# Shaping a nanobody against a bacterial ChrR-like cupin

A loop aspartate, cradled by two neighbouring nanobody residues, marked this site on a bacterial ChrR-like cupin domain-containing protein.

Target sequence: MTENNVEHQDQLVGRYVQMDEQDWVPFPDALCDGPITWKLLNVSPEMGAWTAIFDCPEGSSFNAHIHIGPGEYFLTKGKMSVRGGDDRGGATAVAPGYGYEPCNARHDQTYFHEDSEFYMTFLGPLNFIDPDGNTIALVTWQEVQGAWEAS

Starting nanobody: EVQLVESGGGLVQPGGSLRLSCAASGFEDDLKNMYWVRQAPGKGLEWVATINSSGTVTYYVDSVKGRFTISRDNAKKSLYLQMNSLRAEDTAVYYCARRAPGKRRSRRRRRGFGYRGQGTLVTVSS

The two are predicted to dock like this:
């Protein structure tokens, strides 16, 4: 309250996040393997969207999931593969690189071959699945915000 | 208590084959990658292969591609490495491994931890 000098309803308030002043928070262990950490940069409930940056050590991975909404990412450091990489009909990204995940994109795993860092905006939920394709967890902006705060 | 126990190592001639096994116990879930790593005499640890939780996605270091096959049996909580066309440079202690989860970090960095077993020695010699 004392630090907030904006009392008017019609003022636009921007957002700035200084990266080195936020902790890296563990990503939920049920949804990944290895010591992945992240920082939540923004949540937009009205769009169902969220933005984060991920620190993904060599050998770590995100579990199987489907992108319900599209997303865009920028890999600033490292190397990652989906679906076993180029050799197995998947894809491999090497920093620096841009990627786009369309709606319904399915990854059996997102695997990090090197210490990696990427920034991503998600425009909808992630559906984490078991090997039979059944939903384990549906991750929306609400779950993301809750996981960040509970860390 | 979590444990990883490797077996199946031994002495083999170049061109030969061995099958390594790893029995895992004490872990609470099966939704994790498993890894083989090795340490040659006088050298550091080298990653060899990774397999995802369902066994459907695998990765290998370039030097073993086409010769080694990682597999797992989740019902038996076991990990395997089939090693074919063995070469002298494959001589090493082989370990199975799992990674530990992440931890909250402030500006001062702290690493998470991993688990590995005692290892099994593979010697490839004529």
């Amino acid at each position: 309250m004392t630090e907030n000098n904006v009392e008017h309803q019609d003022q636009l308030v921007g957002r700035y996040v200084q990266m080195d002043e936020q902790d890296w928070v563990p990503f939920p262990d049920a949804l990944c393997d290895g010591p992945i950490t992240w920082k939540l940069l923004n949540v937009s409930p009205e769009m169902g969207a969220w933005t984060a940056i991920f620190d993904c050590p060599e050998g770590s991975s995100f579990n199987a999931h489907i992108h319900i909404g599209p997303g865009e990412y920028f890999l600033t450091k490292g190397k990652m593969s989906v679906r076993g990489g180029d050799d197995r009909g998947g894809a491999t990204a090497v920093a620096p690189g841009y990627g786009y995940e369309p709606c319904n994109a399915r990854h059996d795993q997102t695997y990090f071959h090197e210490d990696s860092e990427f920034y991503m905006t998600f425009l909808g939920p992630l559906n984490f699945i078991d090997p039979d394709g059944n939903t384990i967890a549906l991750v929306t902006w609400q779950e993301v915000q809750g996981a960040w705060e509970a860390s | 208590e979590v444990q990883l126990v490797e077996s199946g190592g031994g002495l083999v001639q170049p061109g030969g084959s061995l099958r390594l096994s790893c029995a895992a116990s004490g872990f609470e879930d099966d939704l994790k990658n498993m890894y083989w790593v090795r340490q040659a005499p006088g050298k550091g640890l080298e990653w060899v292969a990774t397999i995802n939780s369902s066994g459907t996605v695998t990765y290998y270091v370039d030097s073993v591609k086409g010769r080694f096959t990682i597999s797992r049996d989740n019902a038996k909580k076991s990990l395997y490495l089939q090693m074919n066309s063995l070469r002298a440079e494959d001589t090493a202690v082989y370990y199975c491994a799992r990674r530990a989860p992440g931890k909250r970090r402030s500006r001062r960095r702290r690493r998470g931890f991993g688990y590995r077993g005692q290892g099994t020695l593979v010697t490839v010699s004529s």

That aspartate, the target's Asp33, lay against the binder's Lys32 and Asn33. All structures and binding effects here came from computation, not experiment. Numbering runs sequentially along each chain, not by an antibody scheme, and residues are the binder's unless assigned to the target. Each trial altered the incumbent, the best design so far.

## Trial 1

Changing Asn33 to Gln, Thr50 to Asn and Arg104 to Lys was predicted to weaken binding. The originals had hydrogen-bonded to target Ser61, Tyr111 and Ser151, respectively. Even conservative swaps can misalign such bonds, although no reliable pose emerged to show it.

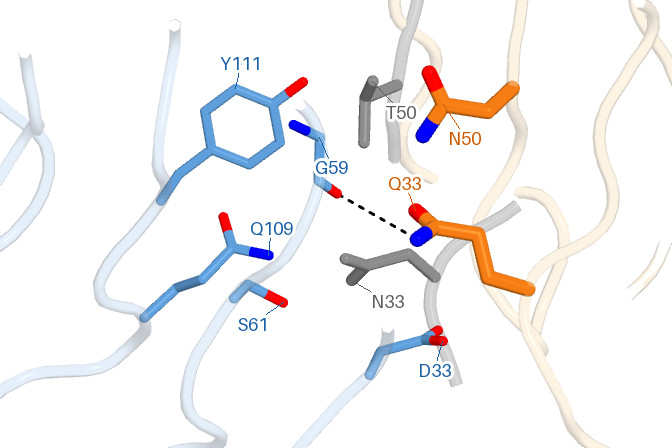
Asn33 to Gln and Thr50 to Asn, old side chains gray and new orange, with target Asp33, Ser61 and Tyr111 in blue. Here and below, any dashes link polar atoms that lie close in one sampled model; the text follows the consensus of the predictions, so the two can differ.

## Trial 2

With Leu31 to Tyr and Tyr59 to Ile, predicted affinity fell sharply. Leu31 had only brushed the target, whereas Tyr59 had rested on target Ser81, Tyr111 and His113. The variant's placement was uncertain, but losing that broad ring was a plausible cost.

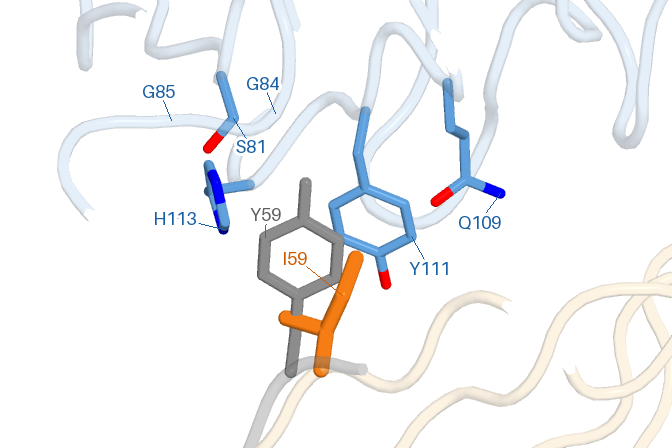
Tyr59 to Ile beside target Ser81, Tyr111 and His113.

## Trial 3

Lys32 to Phe, Arg99 to Tyr and Ala100 to Glu were together expected to hurt. Lys32 had formed a salt bridge with target Asp29, and Arg99 had hydrogen-bonded to the backbone of target Glu58. Shedding positive charge may have suited this acidic surface poorly, though the new contacts were unresolved.

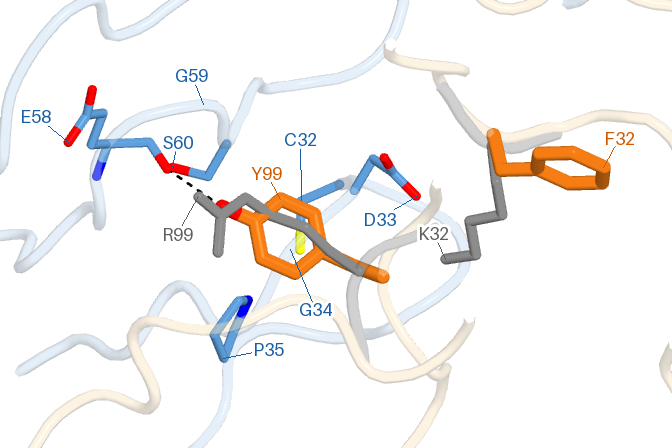
Arg99 to Tyr and Lys32 to Phe near target Asp33, Pro35 and Glu58.

## Trial 4

Thr50 to Glu with Gly102 to Ala was predicted to destabilize the complex greatly. Thr50 had touched and hydrogen-bonded to target Tyr111, while Gly102 had made only glancing contacts. A longer, charged glutamate perhaps fitted badly, but there was no trustworthy pose to check.

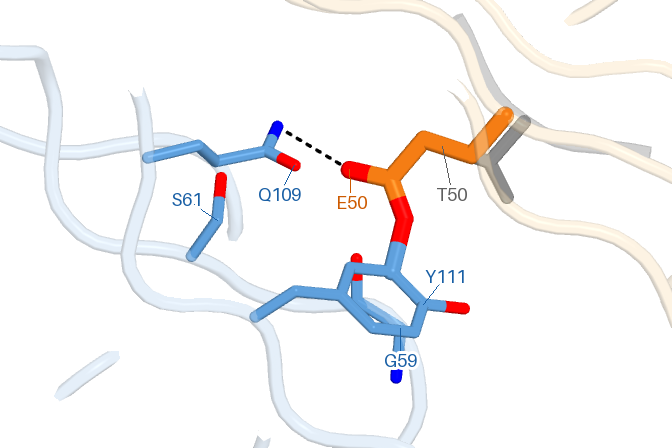
Thr50 to Glu near target Ser61, Gln109 and Tyr111.

## Trial 5

A variant carrying Thr50 to Tyr and Arg105 to Leu was predicted to bind far worse. Its position remained unsettled. Leucine could not reproduce Arg105's salt bridge to target Asp55, and tyrosine may have crowded the threonine's space.

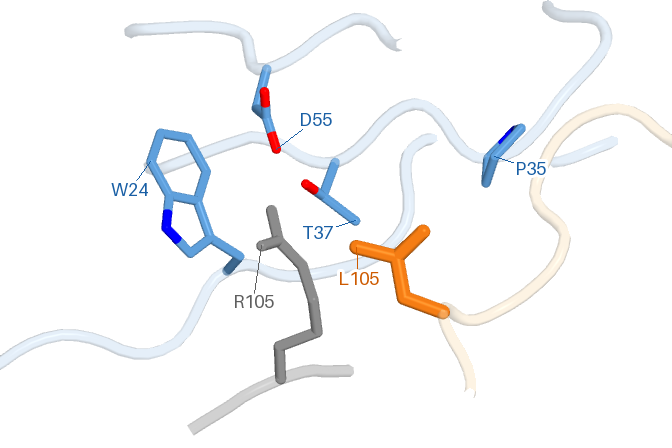
Arg105 to Leu, overlaid on the earlier pose, with target Trp24, Thr37 and Asp55.

## Trial 6

After Lys32 to Tyr, Asn33 to Arg and Tyr59 to Asn, predicted affinity dropped steeply. Both residues cradling target Asp33 were replaced, along with the ring against target Tyr111. Without a dependable pose, these losses could not be disentangled.

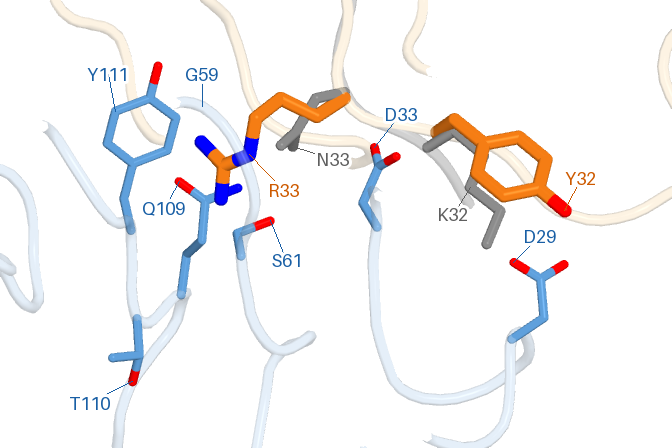
Asn33 to Arg and Lys32 to Tyr, overlaid on the earlier pose, with target Asp29, Asp33 and Gln109.

## Trial 7

Asp30 to Arg, Val57 to Leu and Lys103 to Thr were predicted to strengthen binding, and this variant replaced the start as incumbent. Valine had scarcely reached the target; the longer leucine settled against target Gly84, Arg88 and Gln109. Tyr59 gained a hydrogen bond to that glutamine while leaving target Ser81. Arg30 and Thr103 touched only lightly, so fuller packing was a likely, though unisolated, contributor.

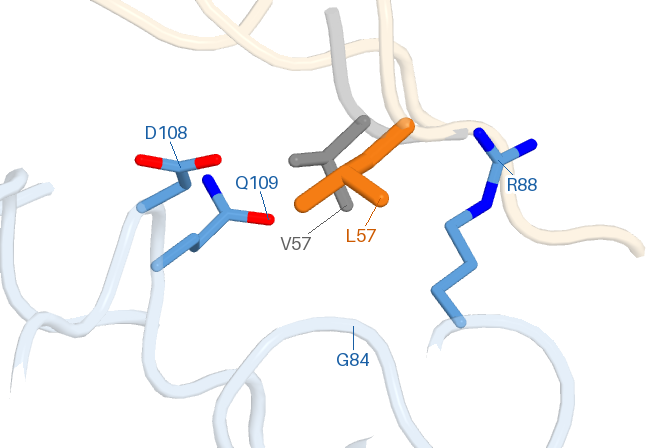
Val57 to Leu among target Gly84, Arg88, Asp108 and Gln109.

## Trial 8

Lys32 to Asn, Thr103 to Tyr and Arg107 to Leu were predicted to weaken binding. Asn32 still lay against target Asp33 but lacked lysine's salt bridge to target Asp29 and its hydrogen bonds to that loop's backbone. Those losses probably mattered, since the other two positions had been peripheral.

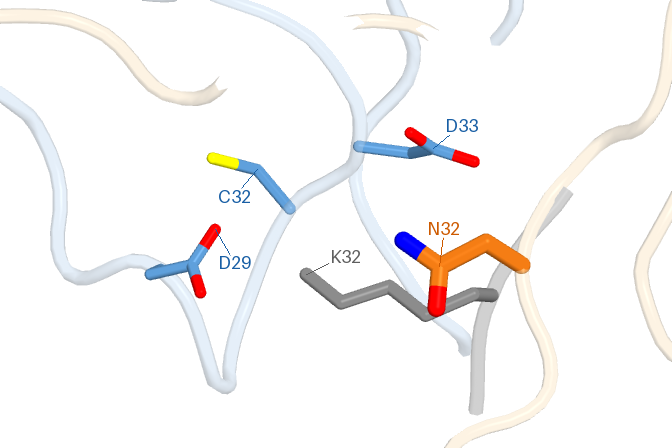
Lys32 to Asn beside target Asp29, Cys32 and Asp33.

## Trial 9

Changing Tyr35 to Asn and Leu57 to Lys was expected to hurt badly. Tyr35 had hydrogen-bonded to the backbone of target Gly59. Asparagine was perhaps too short for this, and lysine may have been repelled by target Arg88, but the variant could not be placed reliably.

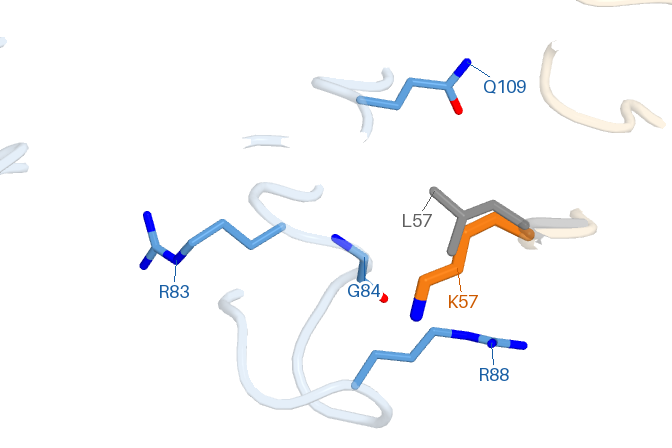
Leu57 to Lys, overlaid on the earlier pose, with target Arg83, Arg88 and Gln109.

## Trial 10

With Arg99 to Leu and Gly102 to Ala, predicted affinity rose, and both changes were carried forward. Leucine gave up arginine's hydrogen bonds to the target backbone but lay across target Gly34, Pro35, Gly59 and Ser60. Alanine turned light contact with target Pro26 and Pro35 into close packing. Nonpolar side chains apparently suited this glycine- and proline-rich patch. In hindsight, Glu50 became the likelier culprit in trial 4.

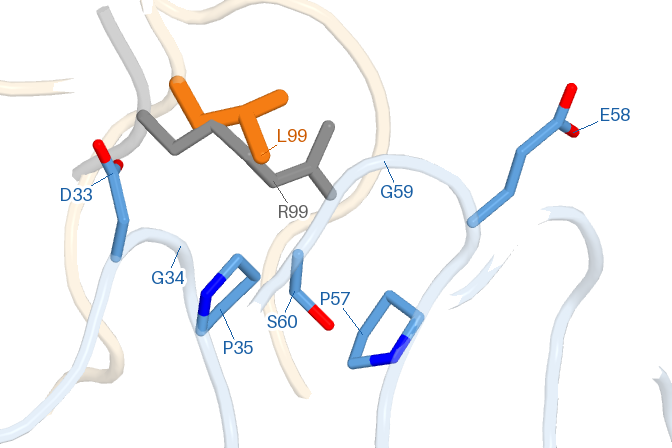
Arg99 to Leu near target Gly34, Pro35, Gly59 and Ser60.

## Trial 11

Asn33 to Lys, Pro101 to Tyr and Arg109 to Asn were predicted to destabilize the complex severely. Asn33 had linked target Ser61 and Gln109 through hydrogen bonds, an arrangement lysine was unlikely to match. Removing proline may also have loosened CDR3, though no clear binding mode emerged.

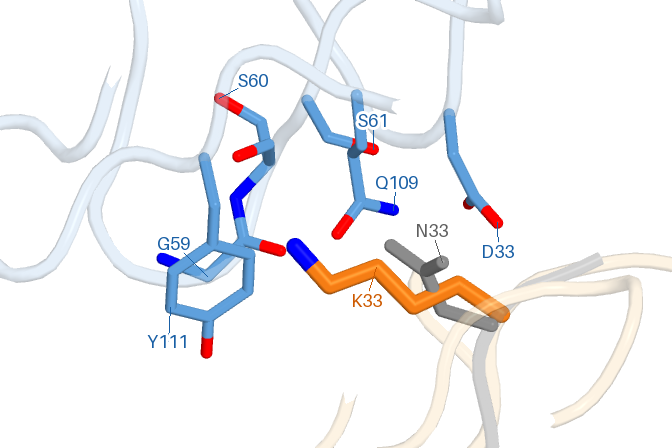
Asn33 to Lys, overlaid on the earlier pose, with target Asp33, Ser61 and Gln109.

## Trial 12

Ala100 to Pro and Arg111 to Glu left predicted binding about the same, so the incumbent stayed. Proline grazed target Gly34 and Pro35 as alanine had, and Arg111 had only a faint contact with target Pro57 to lose.

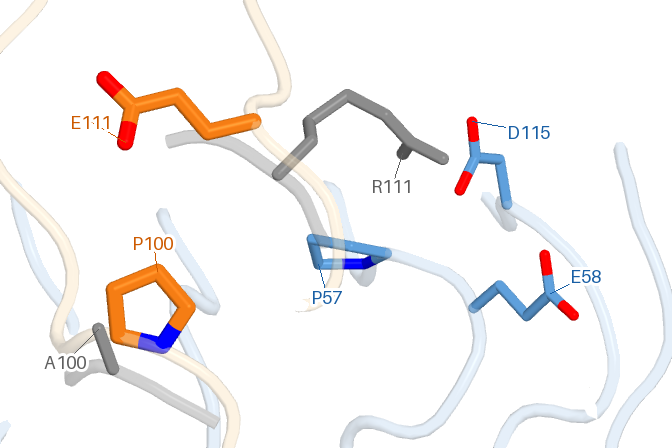
Arg111 to Glu and Ala100 to Pro with target Pro57, Glu58 and Asp115.

## Trial 13

The pairing of Asn33 to His and Leu99 to Asn was predicted to bind much worse. Both new side chains hydrogen-bonded to target Asp33. However, histidine lost the bonds to target Ser61 and Gln109, and Asn99 covered less of the target than leucine had. The new polar contacts seemingly could not repay the lost fit.

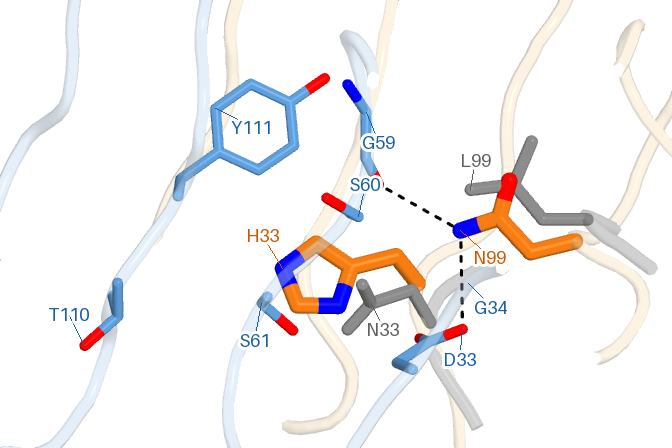
Asn33 to His and Leu99 to Asn near target Asp33, Gly59 and Ser61.

## Trial 14

On changing Asn33 to Thr, Thr50 to Trp and Ala100 to Leu, predicted affinity plunged. The pose was doubtful, but threonine may have fallen short of asparagine's partners, and tryptophan may have been too bulky beside target Tyr111.

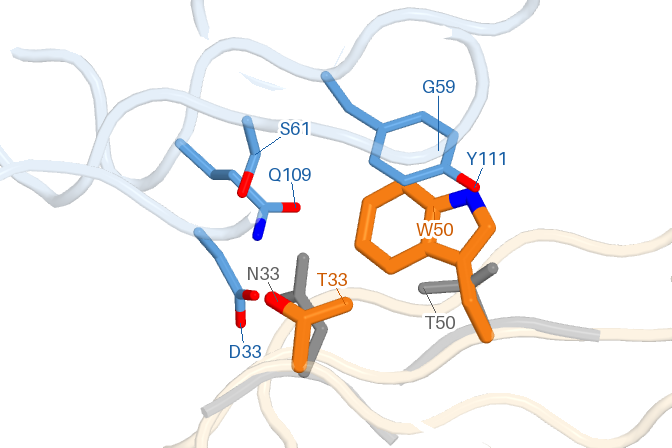
Asn33 to Thr and Thr50 to Trp, overlaid on the earlier pose, with target Ser61, Gln109 and Tyr111.

## Trial 15

Tyr59 to Asn, Arg104 to Lys and Arg105 to Trp were expected to hurt. Asn59 kept contact with target Tyr111 but lost target His113 and the hydrogen bond to target Gln109. Lys104 lacked arginine's bond to the backbone of target Ser151. A new salt bridge from Arg30 to target Asp29 apparently did not compensate.

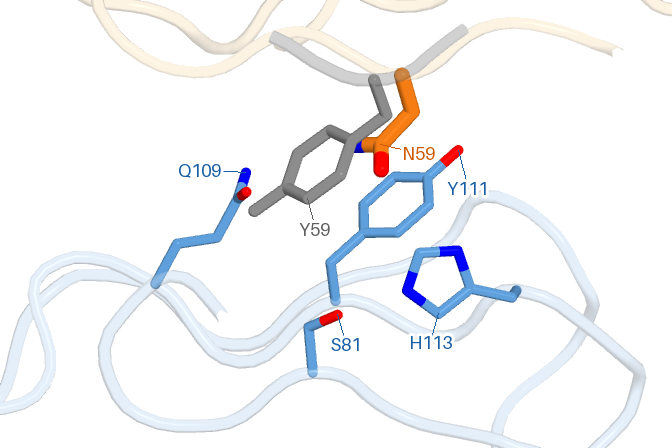
Tyr59 to Asn beside target Gln109, Tyr111 and His113.

## Trial 16

Ser53 to Gly, Arg109 to Ile and Gly112 to Arg were predicted to stabilize the complex, and all joined the incumbent. None of these positions had made steady contact. Now Arg112 formed a salt bridge with target Glu58, Ile109 brushed target Pro35, and Leu31 gained packing against target Pro131. Gly53 stayed clear. The bridge offered the simplest explanation, but was never tested alone.

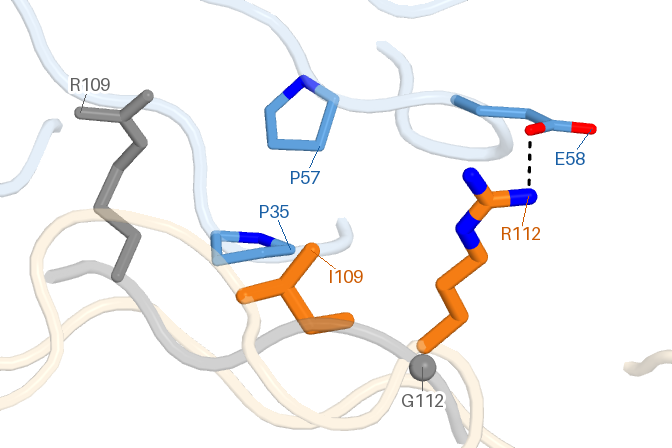
Arg109 to Ile and Gly112 to Arg, the old binder overlaid on the new pose, with target Pro35, Pro57 and Glu58.

## Trial 17

Glu28 to Thr with Ala100 to Val made little difference to predicted affinity, and neither was kept. Position 28 remained out of contact, and valine only skimmed the target, like alanine. Arg111 gained a salt bridge to target Glu58, and the contacts did not explain why no benefit followed.

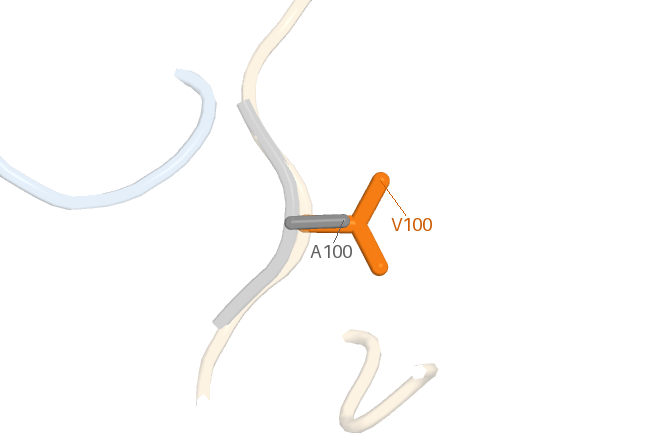
Ala100 to Val, with no target residue close enough to draw.

## The final design and what the target favored

The best design came from trial 16 and was predicted to bind far better than the start. It combined the changes from trials 7, 10 and 16.

Final sequence: EVQLVESGGGLVQPGGSLRLSCAASGFEDRLKNMYWVRQAPGKGLEWVATINGSGTLTYYVDSVKGRFTISRDNAKKSLYLQMNSLRAEDTAVYYCARLAPATRRSRRIRRRFGYRGQGTLVTVSS

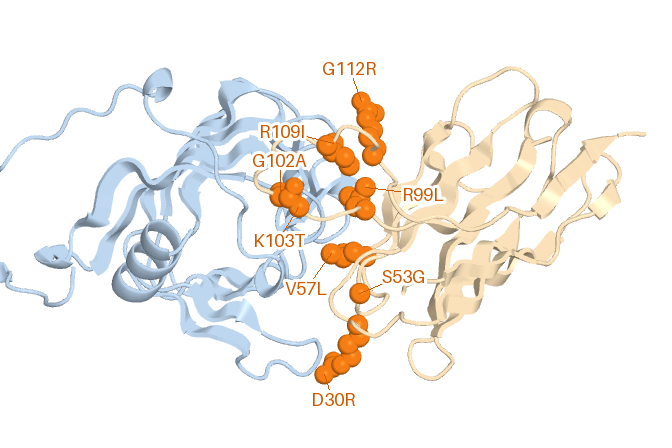
The final complex, target pale blue and binder pale orange, with side chains differing from the start as orange spheres.

Because changes came in groups, the preferences at single positions remained inferences. The predictions favored keeping a precise polar core: positive Lys32 beside target Asp29, compact Asn33 among target Asp33, Ser61 and Gln109, and small Thr50 against target Tyr111. Tyr35 and Tyr59 each supplied both packing and a hydrogen bond.

Around that core, they favored modest nonpolar side chains at Leu57, Leu99 and Ala102, with Arg108 and Arg112 reaching target Asp55 and Glu58. Position 100 tolerated proline or valine without gain. The predictions argued against replacing Asn33, enlarging Thr50, removing Lys32's charge or either tyrosine ring, and putting polar side chains in place of the two leucines.